Client: The target is an ester cyclase from Actinomycetes: MTKEDDLKTTYLSYIEAINLRQFDRMSEFAHDRLTFNGESVTREDYVATMRGHMDAVKDFVWKLEDLVIQGDHVAARLTDTGTPVKTWLGIEPTGAEVEFTEYAFYHFRDGRFEHMWYLLDALTIEDQLKTHV

The starting minibinder is: SEEKKEVKKLLLKRIRQARKRLQRLLKKFEDKFEKKEEFSDDDALKNLQKAYEVQDAYLKLRSFYLNVKNIKAIRDFIAEIDKKGVLDEKNDQ

Predicted complex (target, then binder):
């Protein structure tokens, strides 16, 4: 029996679903109310944010690089790639592609996450879009 | 306008502070993955929340700097992050 193996399988399915834009499946992975970056939101709010990222960045792909699972906690390092075509993170598109690290952290309960945080290497994004302040 | 120039100076100071702190926080998480350190304790969760707050502040400050529309809103935001100590590095040292 490997609850951590089950959680790994669930997380890999979640990443695949996001990359395939299967947002209707998010009830399989997230509770109907969760904390997202420390704020209480509905799953619908979370999905709207994810749709927004995928709409703003053409060909956006999340590639899982490292995964650490400890009990109900999941920590992931991803390499995200795509081309911004709309204002994204408050940054205007420049035609440049981006490739950057994301760190994502989750606390699961009953096989679905109820707490999630993410961190982006926004400095690399800024450098690649040539929009330094 | 002189008020617009003043507000941009205030923003730029905090952008520089936030950028430096964000660089350090990103390096810490990179190191944690390299060392396969634990992410599940209460201190780790507090650090995640703090790192997100710095990231959010950085992006908002940057956005305000590039397009100054509502000076009062910008001053209110600056006052809020200053009061909350979002950019204070006492836990990063």
């Amino acid at each position: 029996m490997t609850k951590e193996d089950d959680l790994k399988t669930t997380y890999l399915s979640y990443i695949e679903a996001i990359n395939l834009r299967q947002f209707d499946r998010m009830s399989e992975f997230a509770h109907d109310r969760l904390t997202f970056n420390g704020e209480s939101v509905t799953r619908e709010d979370y999905v709207a944010t994810m749709r927004g990222h995928m709409d703003a960045v053409k060909d956006f792909v999340w590639k899982l690089e490292d995964l650490v699972i400890q009990g109900d906690h999941v920590a992931a390092r991803l390499t995200d790639t795509g081309t911004p075509v709309k204002t994204w993170l408050g940054i205007e598109p420049t035609g440049a592609e981006v490739e950057f690290t994301e760190y994502a952290f989750y606390h699961f309960r009953d096989g679905r996450f109820e707490h999630m945080w993410y961190l982006l290497d926004a400095l690399t994004i800024e450098d690649q879009l040539k929009t330094h302040v | 306008s002189e008020e617009k120039k003043e507000v941009k100076k205030l923003l730029l100071k905090r952008i520089r502070q936030a950028r430096k702190r964000l660089q350090r926080l990103l390096k810490k998480f990179e190191d944690k993955f390299e060392k396969k350190e634990e992410f599940s304790d209460d201190d780790a969760l507090k650090n995640l929340q703090k790192a997100y707050e710095v990231q959010d502040a950085y992006l908002k400050l940057r956005s305000f700097y590039l397009n100054v529309k509502n000076i009062k809103a910008i001053r209110d935001f600056i006052a809020e992050i200053d009061k909350k100590g979002v950019l204070d590095e006492k836990n990063d040292q």

Consultant: Every structure and every verdict on binding here is a prediction from a modelled interface, not a measurement.

Client: With the starting design as the template, is the I15V/Q49L/R62G variant a weaker or stronger partner for the target?

Consultant: Far weaker, by prediction. The binder's Arg62, on helix 2, forms a salt bridge with target Glu126, hydrogen-bonds to Thr131 and lies against Ile91 and Val133. Glycine only grazes Val133. Binder Leu49 touches target Trp117 but loses the glutamine's hydrogen bonds, while binder Val15 still meets target Val133. Losing the arginine looks costliest, though the three substitutions cannot be separated here.

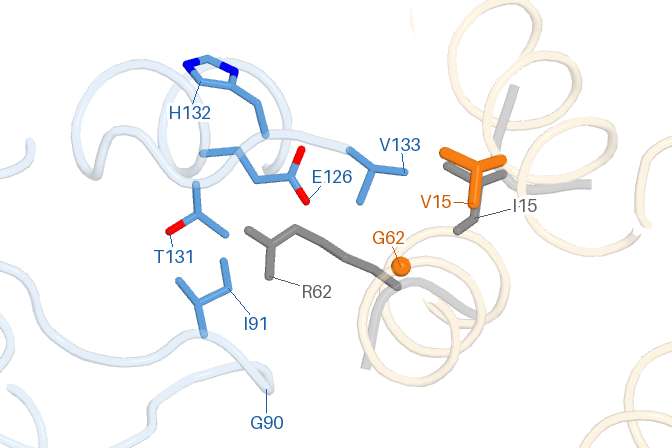
R62G and I15V near target Glu126, Thr131 and Val133, with old side chains gray, new ones orange and target residues blue. Each close-up shows one of several predicted models, with close polar atoms joined by dashes; only those that persist from model to model count as bonds in the text.

Client: Does L45K strengthen or weaken the complex?

Consultant: Neither, in the prediction. On binder helix 2, lysine rests against target Trp117 as leucine does, presumably because its long carbon stem can stand in for a hydrophobic side chain. The template keeps Leu45.

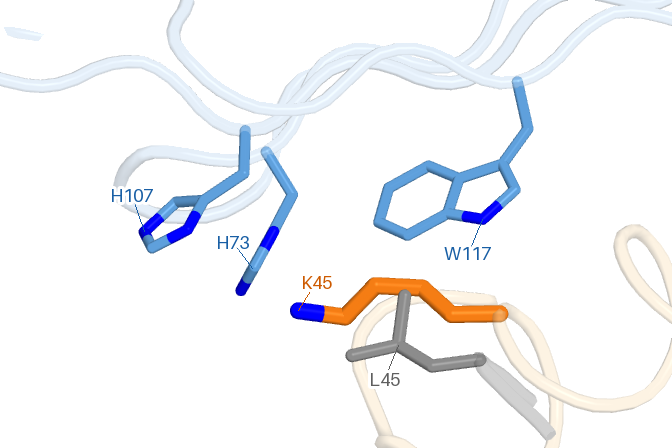
L45K beside target His73, His107 and Trp117.

Client: Is E38K/Y52F/R62Y a neutral change as far as binding goes?

Consultant: No, it's predicted to be highly detrimental. Binder Tyr62 hydrogen-bonds to target Glu126 and Thr131, but cannot form the salt bridge and no longer reaches Ile91. Binder Phe52 keeps the contact with target Asn37, and binder position 38 still just brushes target Gln70. The missing charge at 62 is a plausible cause, but it isn't isolated.

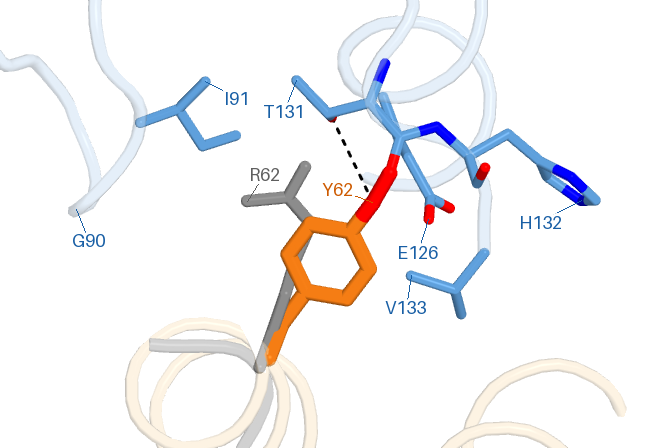
R62Y among target Ile91, Glu126, Thr131 and Val133.

Client: Would A51Y likely compromise the binder's hold on the target?

Consultant: Yes, a large loss is expected. Ala51, on binder helix 2, sits against target Leu119. Tyrosine keeps that contact and hydrogen-bonds to the backbone of target Leu120, but binder Gln55 loses those very interactions. That suggests the ring crowds a spot suited to a small residue.

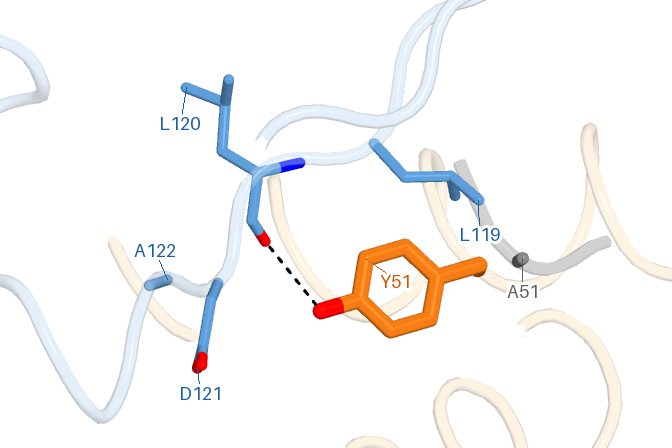
A51Y next to target Leu119 and Leu120.

Client: Does R62E improve complementarity at the interface?

Consultant: No, predicted binding worsens. Binder Glu62 finds a salt bridge with target Lys130, but puts a negative charge beside target Glu126 and gives up the hydrogen bonds to Thr131. The new pairing apparently cannot repay the repulsion and lost contacts.

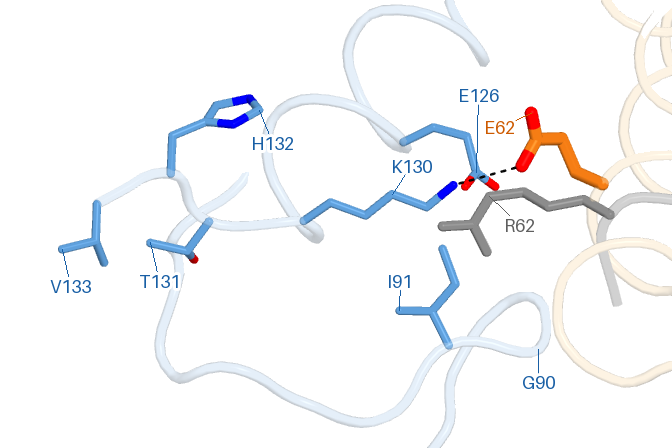
R62E with target Glu126, Lys130 and Thr131.

Client: Is the R62K variant a weaker or stronger partner?

Consultant: Weaker, it appears from the model. Binder Lys62 preserves the salt bridge to target Glu126 and the bond to the Thr131 backbone, yet misses the Thr131 side chain and Ile91. Positive charge alone seems insufficient; arginine's broad guanidinium group can serve more partners at once.

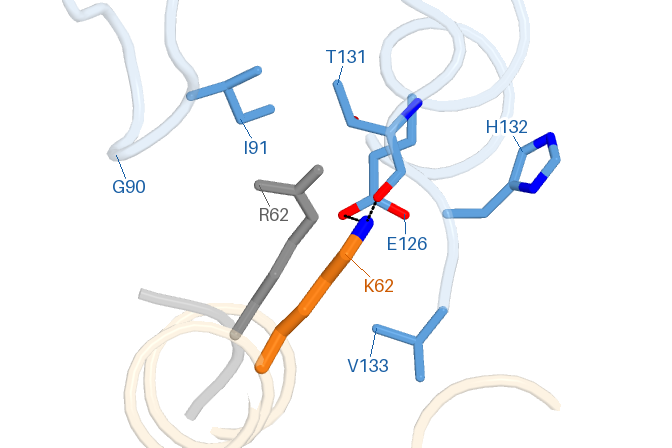
R62K with target Ile91, Glu126, Thr131 and His132.

Client: Does L26M/S40T/Q55N strengthen or weaken the complex?

Consultant: It's predicted to do neither. Binder Met26 adds target Leu119 to the leucine's contacts with Tyr103 and Asp121, and binder Thr40 reaches target Gln70 as well as His73. Binder Asn55 keeps the glutamine's bond to the target's Leu120 backbone. Elsewhere, binder Arg19 loses its salt bridge to target Glu126, so gains and losses may cancel.

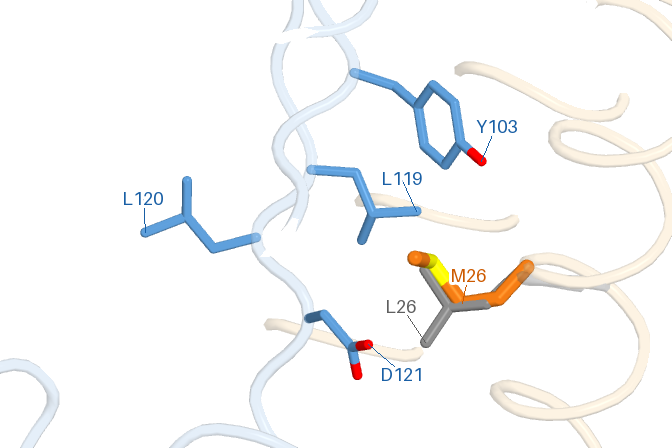
L26M against target Tyr103, Leu119 and Asp121.

Client: Is E38S neutral for binding?

Consultant: Yes, neutral as modelled. In the binder's loop, Glu38 hardly meets target Gln70, whereas serine hydrogen-bonds to it. Binder Lys36 also gains a salt bridge with target Asp66, but binder Phe39 loses its backbone bond to Gln70. It looks like an even trade, and the starting design remains the template.

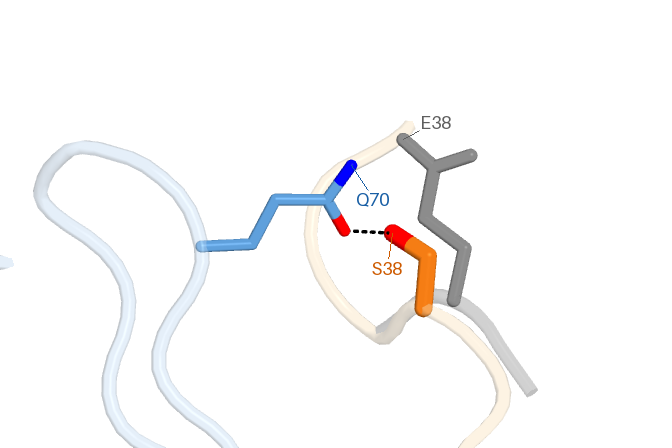
E38S beside target Gln70.

Client: Would Q55I likely compromise the binder's hold?

Consultant: Unlikely; the hold is predicted to tighten. On binder helix 2, isoleucine gives up the glutamine's hydrogen bond to the target's Leu120 backbone but stays against Leu119, which binder Leu48 now touches too. Hydrophobic packing around that target leucine seems worth more than the polar bond. Q55I is carried forward in the template.

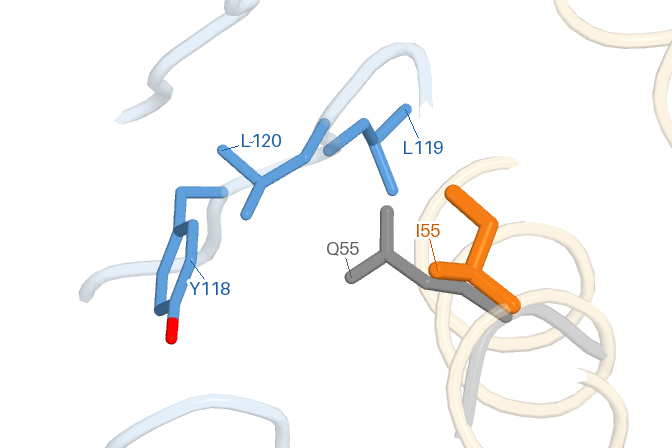
Q55I by target Tyr118, Leu119 and Leu120.

Client: On that template, does R14K/K36R/Y52I improve complementarity?

Consultant: No, computed binding worsens sharply. Binder position 14 has no lasting contact with the target either way, and binder Arg36 keeps the salt bridge to target Asp66. Binder Ile52 adds target Trp117 to the tyrosine's contact with Asn37, but nearby binder Gln49 loses its bond to the Asn37 backbone. This variant alone can't assign the blame.

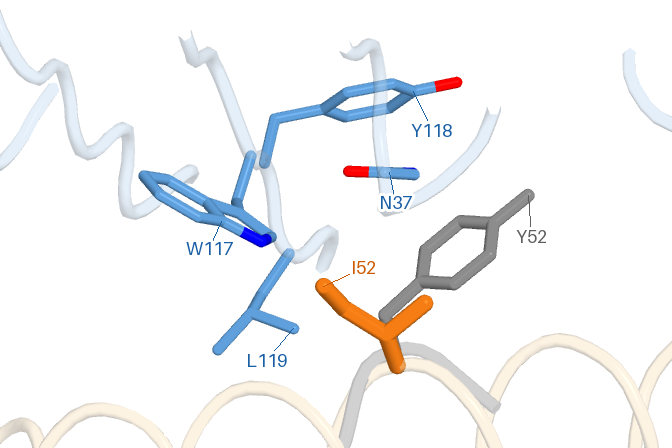
Y52I near target Asn37 and Trp117.

Client: Is the Q23K/F29M/A73K variant a weaker or stronger partner?

Consultant: Apparently neither, going by the prediction. Binder Lys23 lies on target Leu123 as the glutamine does, and binder Met29 covers the same target residues as the phenylalanine: Tyr103, Phe105 and Leu119. A flexible hydrophobic chain seems an adequate replacement for the ring. Binder position 73, on helix 3, makes no stable target contact. The template is unchanged.

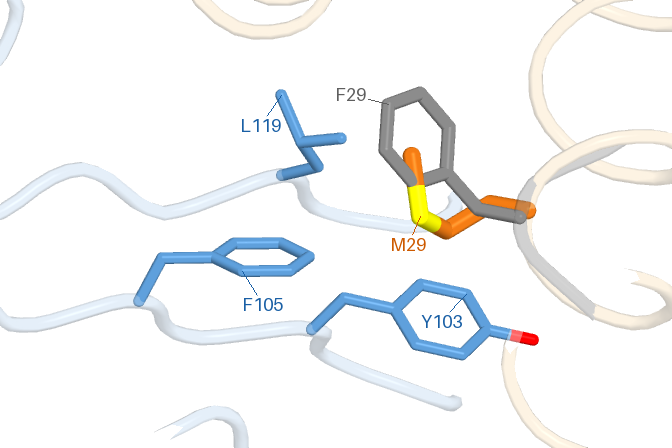
F29M against target Tyr103, Phe105 and Leu119.

Client: Does F29Q/K36Q/Y52I strengthen or weaken the complex?

Consultant: It weakens the modelled complex greatly. Binder Gln29 lets go of target Phe105, and binder Gln36 loses the salt bridge with target Asp66. Binder Ile52 again reaches target Trp117 while binder Gln49 loses its bond to target Asn37. Any of the three could contribute.

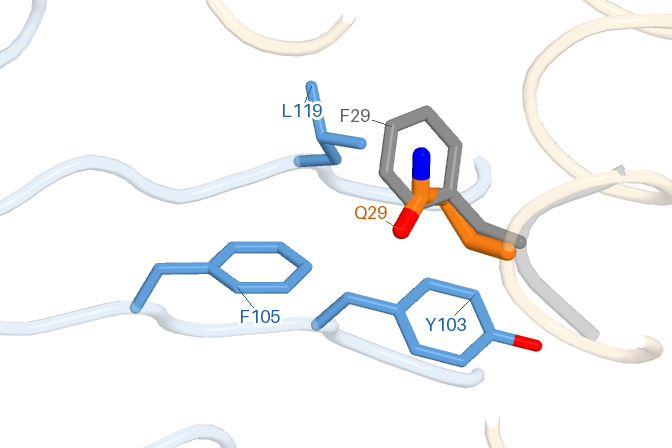
F29Q facing target Tyr103, Phe105 and Leu119.

Client: Is Y52I by itself a neutral change?

Consultant: No, it's strongly detrimental in the prediction. The isoleucine touches target Trp117 and Leu119 as well as Asn37, but binder Gln49 loses its hydrogen bonds to both Trp117 and the Asn37 backbone. The extra packing may come at the expense of that polar network. This substitution could be enough to explain the losses in both combinations that include it so far.

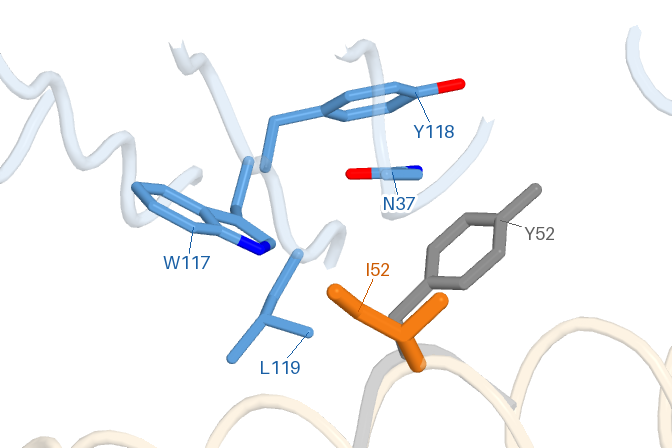
Y52I among target Asn37, Trp117 and Leu119.

Client: Would Y52T likely compromise the hold?

Consultant: Yes, likely so, though the predicted loss is smaller than with isoleucine. Threonine also touches target Asn37, Trp117 and Leu119, but binder Gln49 keeps its bonds, which may soften the damage. The contacts don't explain why it still trails tyrosine.

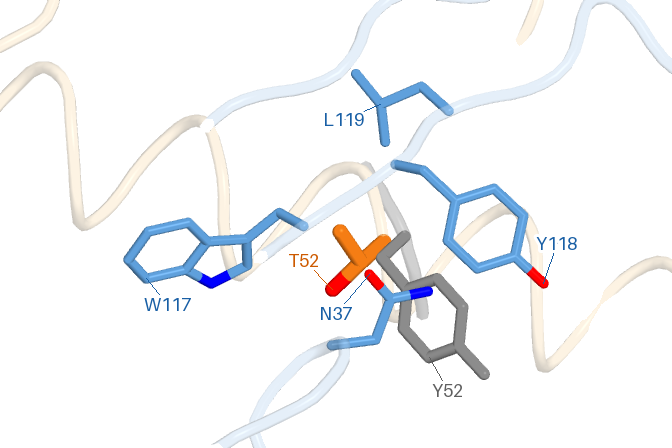
Y52T among target Asn37, Trp117 and Leu119.

Client: Does L22M improve complementarity?

Consultant: No, predicted binding is essentially unchanged. Either side chain on binder helix 1 leans on target Leu123, a contact that seems to tolerate both hydrophobic shapes. The template keeps Leu22.

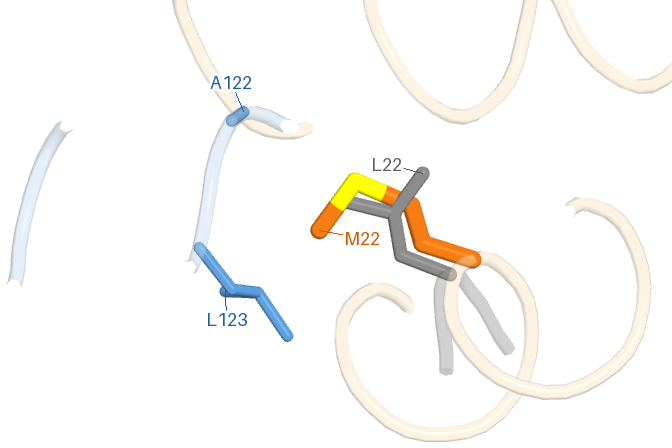
L22M next to target Ala122 and Leu123.

Client: Is the Y65V variant a weaker or stronger partner?

Consultant: Weaker, the prediction suggests. Tyrosine and valine on binder helix 2 both meet Val133, the last residue of the target chain, so the contacts offer no clear reason. Perhaps the larger ring covers it better.

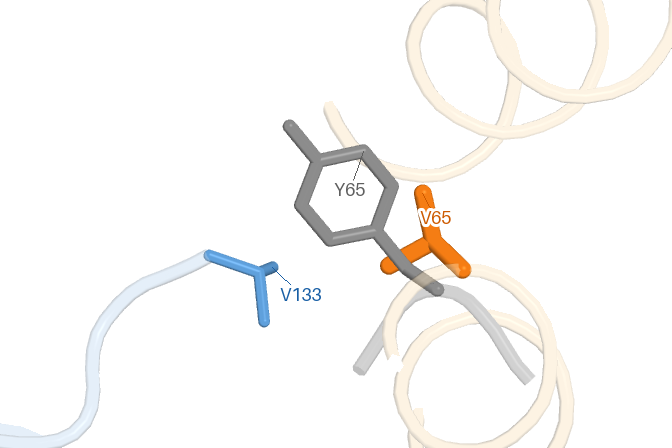
Y65V beside target Val133.

Client: Does R19M/E37D/L48M strengthen or weaken the complex?

Consultant: It's predicted to weaken it severely, and the binder can't be placed reliably, so the new contacts are unknown. In the template, binder Arg19 pairs with target Glu126, the backbone of binder Glu37 bonds to target Gln70, and binder Leu48 nestles against target Phe105, Trp117 and Leu119. Disturbing any of these might be responsible.

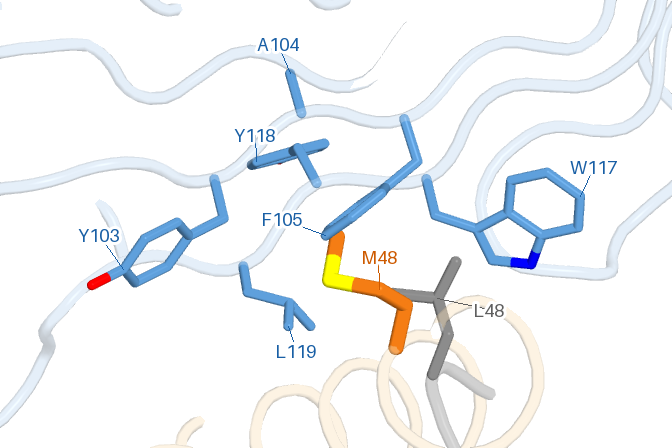
L48M, with the variant laid onto the template's pose, near target Phe105, Trp117 and Leu119.

Client: Is F29Q/D41Y/Y52I neutral as far as binding goes?

Consultant: No, it's predicted to be beneficial. Asp41, on binder helix 2, has no steady partner, whereas tyrosine lies against target His73, Val74, Ala75 and Phe105. It also hydrogen-bonds to the target's Tyr106 backbone, while its own backbone bonds to target Gln70. Binder Gln29 retains only target Tyr103, and binder Ile52 spreads over target Asn37, Trp117, Tyr118 and Leu119.

Since F29Q and Y52I fare badly alongside K36Q, and Y52I does so alone, Tyr41 is the likeliest source of the gain. That remains an inference, because no variant has D41Y by itself. All three substitutions enter the template.

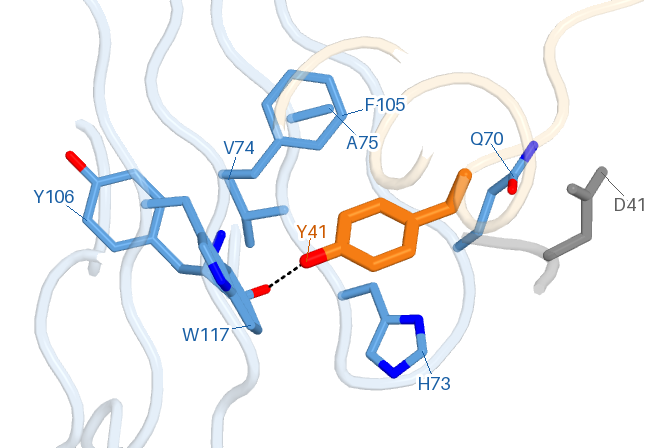
D41Y, with the old binder laid onto the new pose, among target Gln70, His73, Ala75, Phe105 and Tyr106.

Client: Which design ranks best overall?

Consultant: The one carrying F29Q/D41Y/Y52I/Q55I. Its interface is confidently modelled, and it is predicted to bind far better than the start: SEEKKEVKKLLLKRIRQARKRLQRLLKKQEDKFEKKEEFSYDDALKNLQKAIEVIDAYLKLRSFYLNVKNIKAIRDFIAEIDKKGVLDEKNDQ

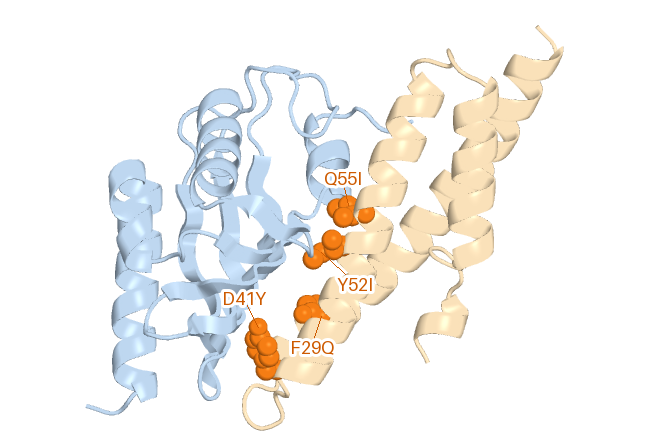
The whole final complex, with the target pale blue, the binder pale orange and the side chains that differ from the start as orange spheres.

Client: What does this target want from a binder?

Consultant: The predictions favor hydrophobic and aromatic cover for the target's strands, around Ala75, Tyr103, Phe105, Trp117 and Leu119. The binder supplies it through Leu26, Phe33, Phe39, Tyr41, Leu45, Leu48 and Ile55, with Tyr41 adding hydrogen bonds and isoleucine outranking glutamine at 55. Around target Glu126, Thr131 and Val133, they favor arginine at binder position 62, which combines charge, hydrogen bonding and packing, and tyrosine over valine at 65. Binder positions 22, 38 and 45 tolerate the substitutions tried singly.

They disfavor replacing binder Arg62, even with lysine, and putting a bulky ring in place of binder Ala51. Binder position 52 depends on its surroundings: tyrosine beats isoleucine and threonine when nothing else changes, yet isoleucine sits in the best design alongside Gln29 and Tyr41. An added contact is therefore best judged together with what its neighbours gain or lose.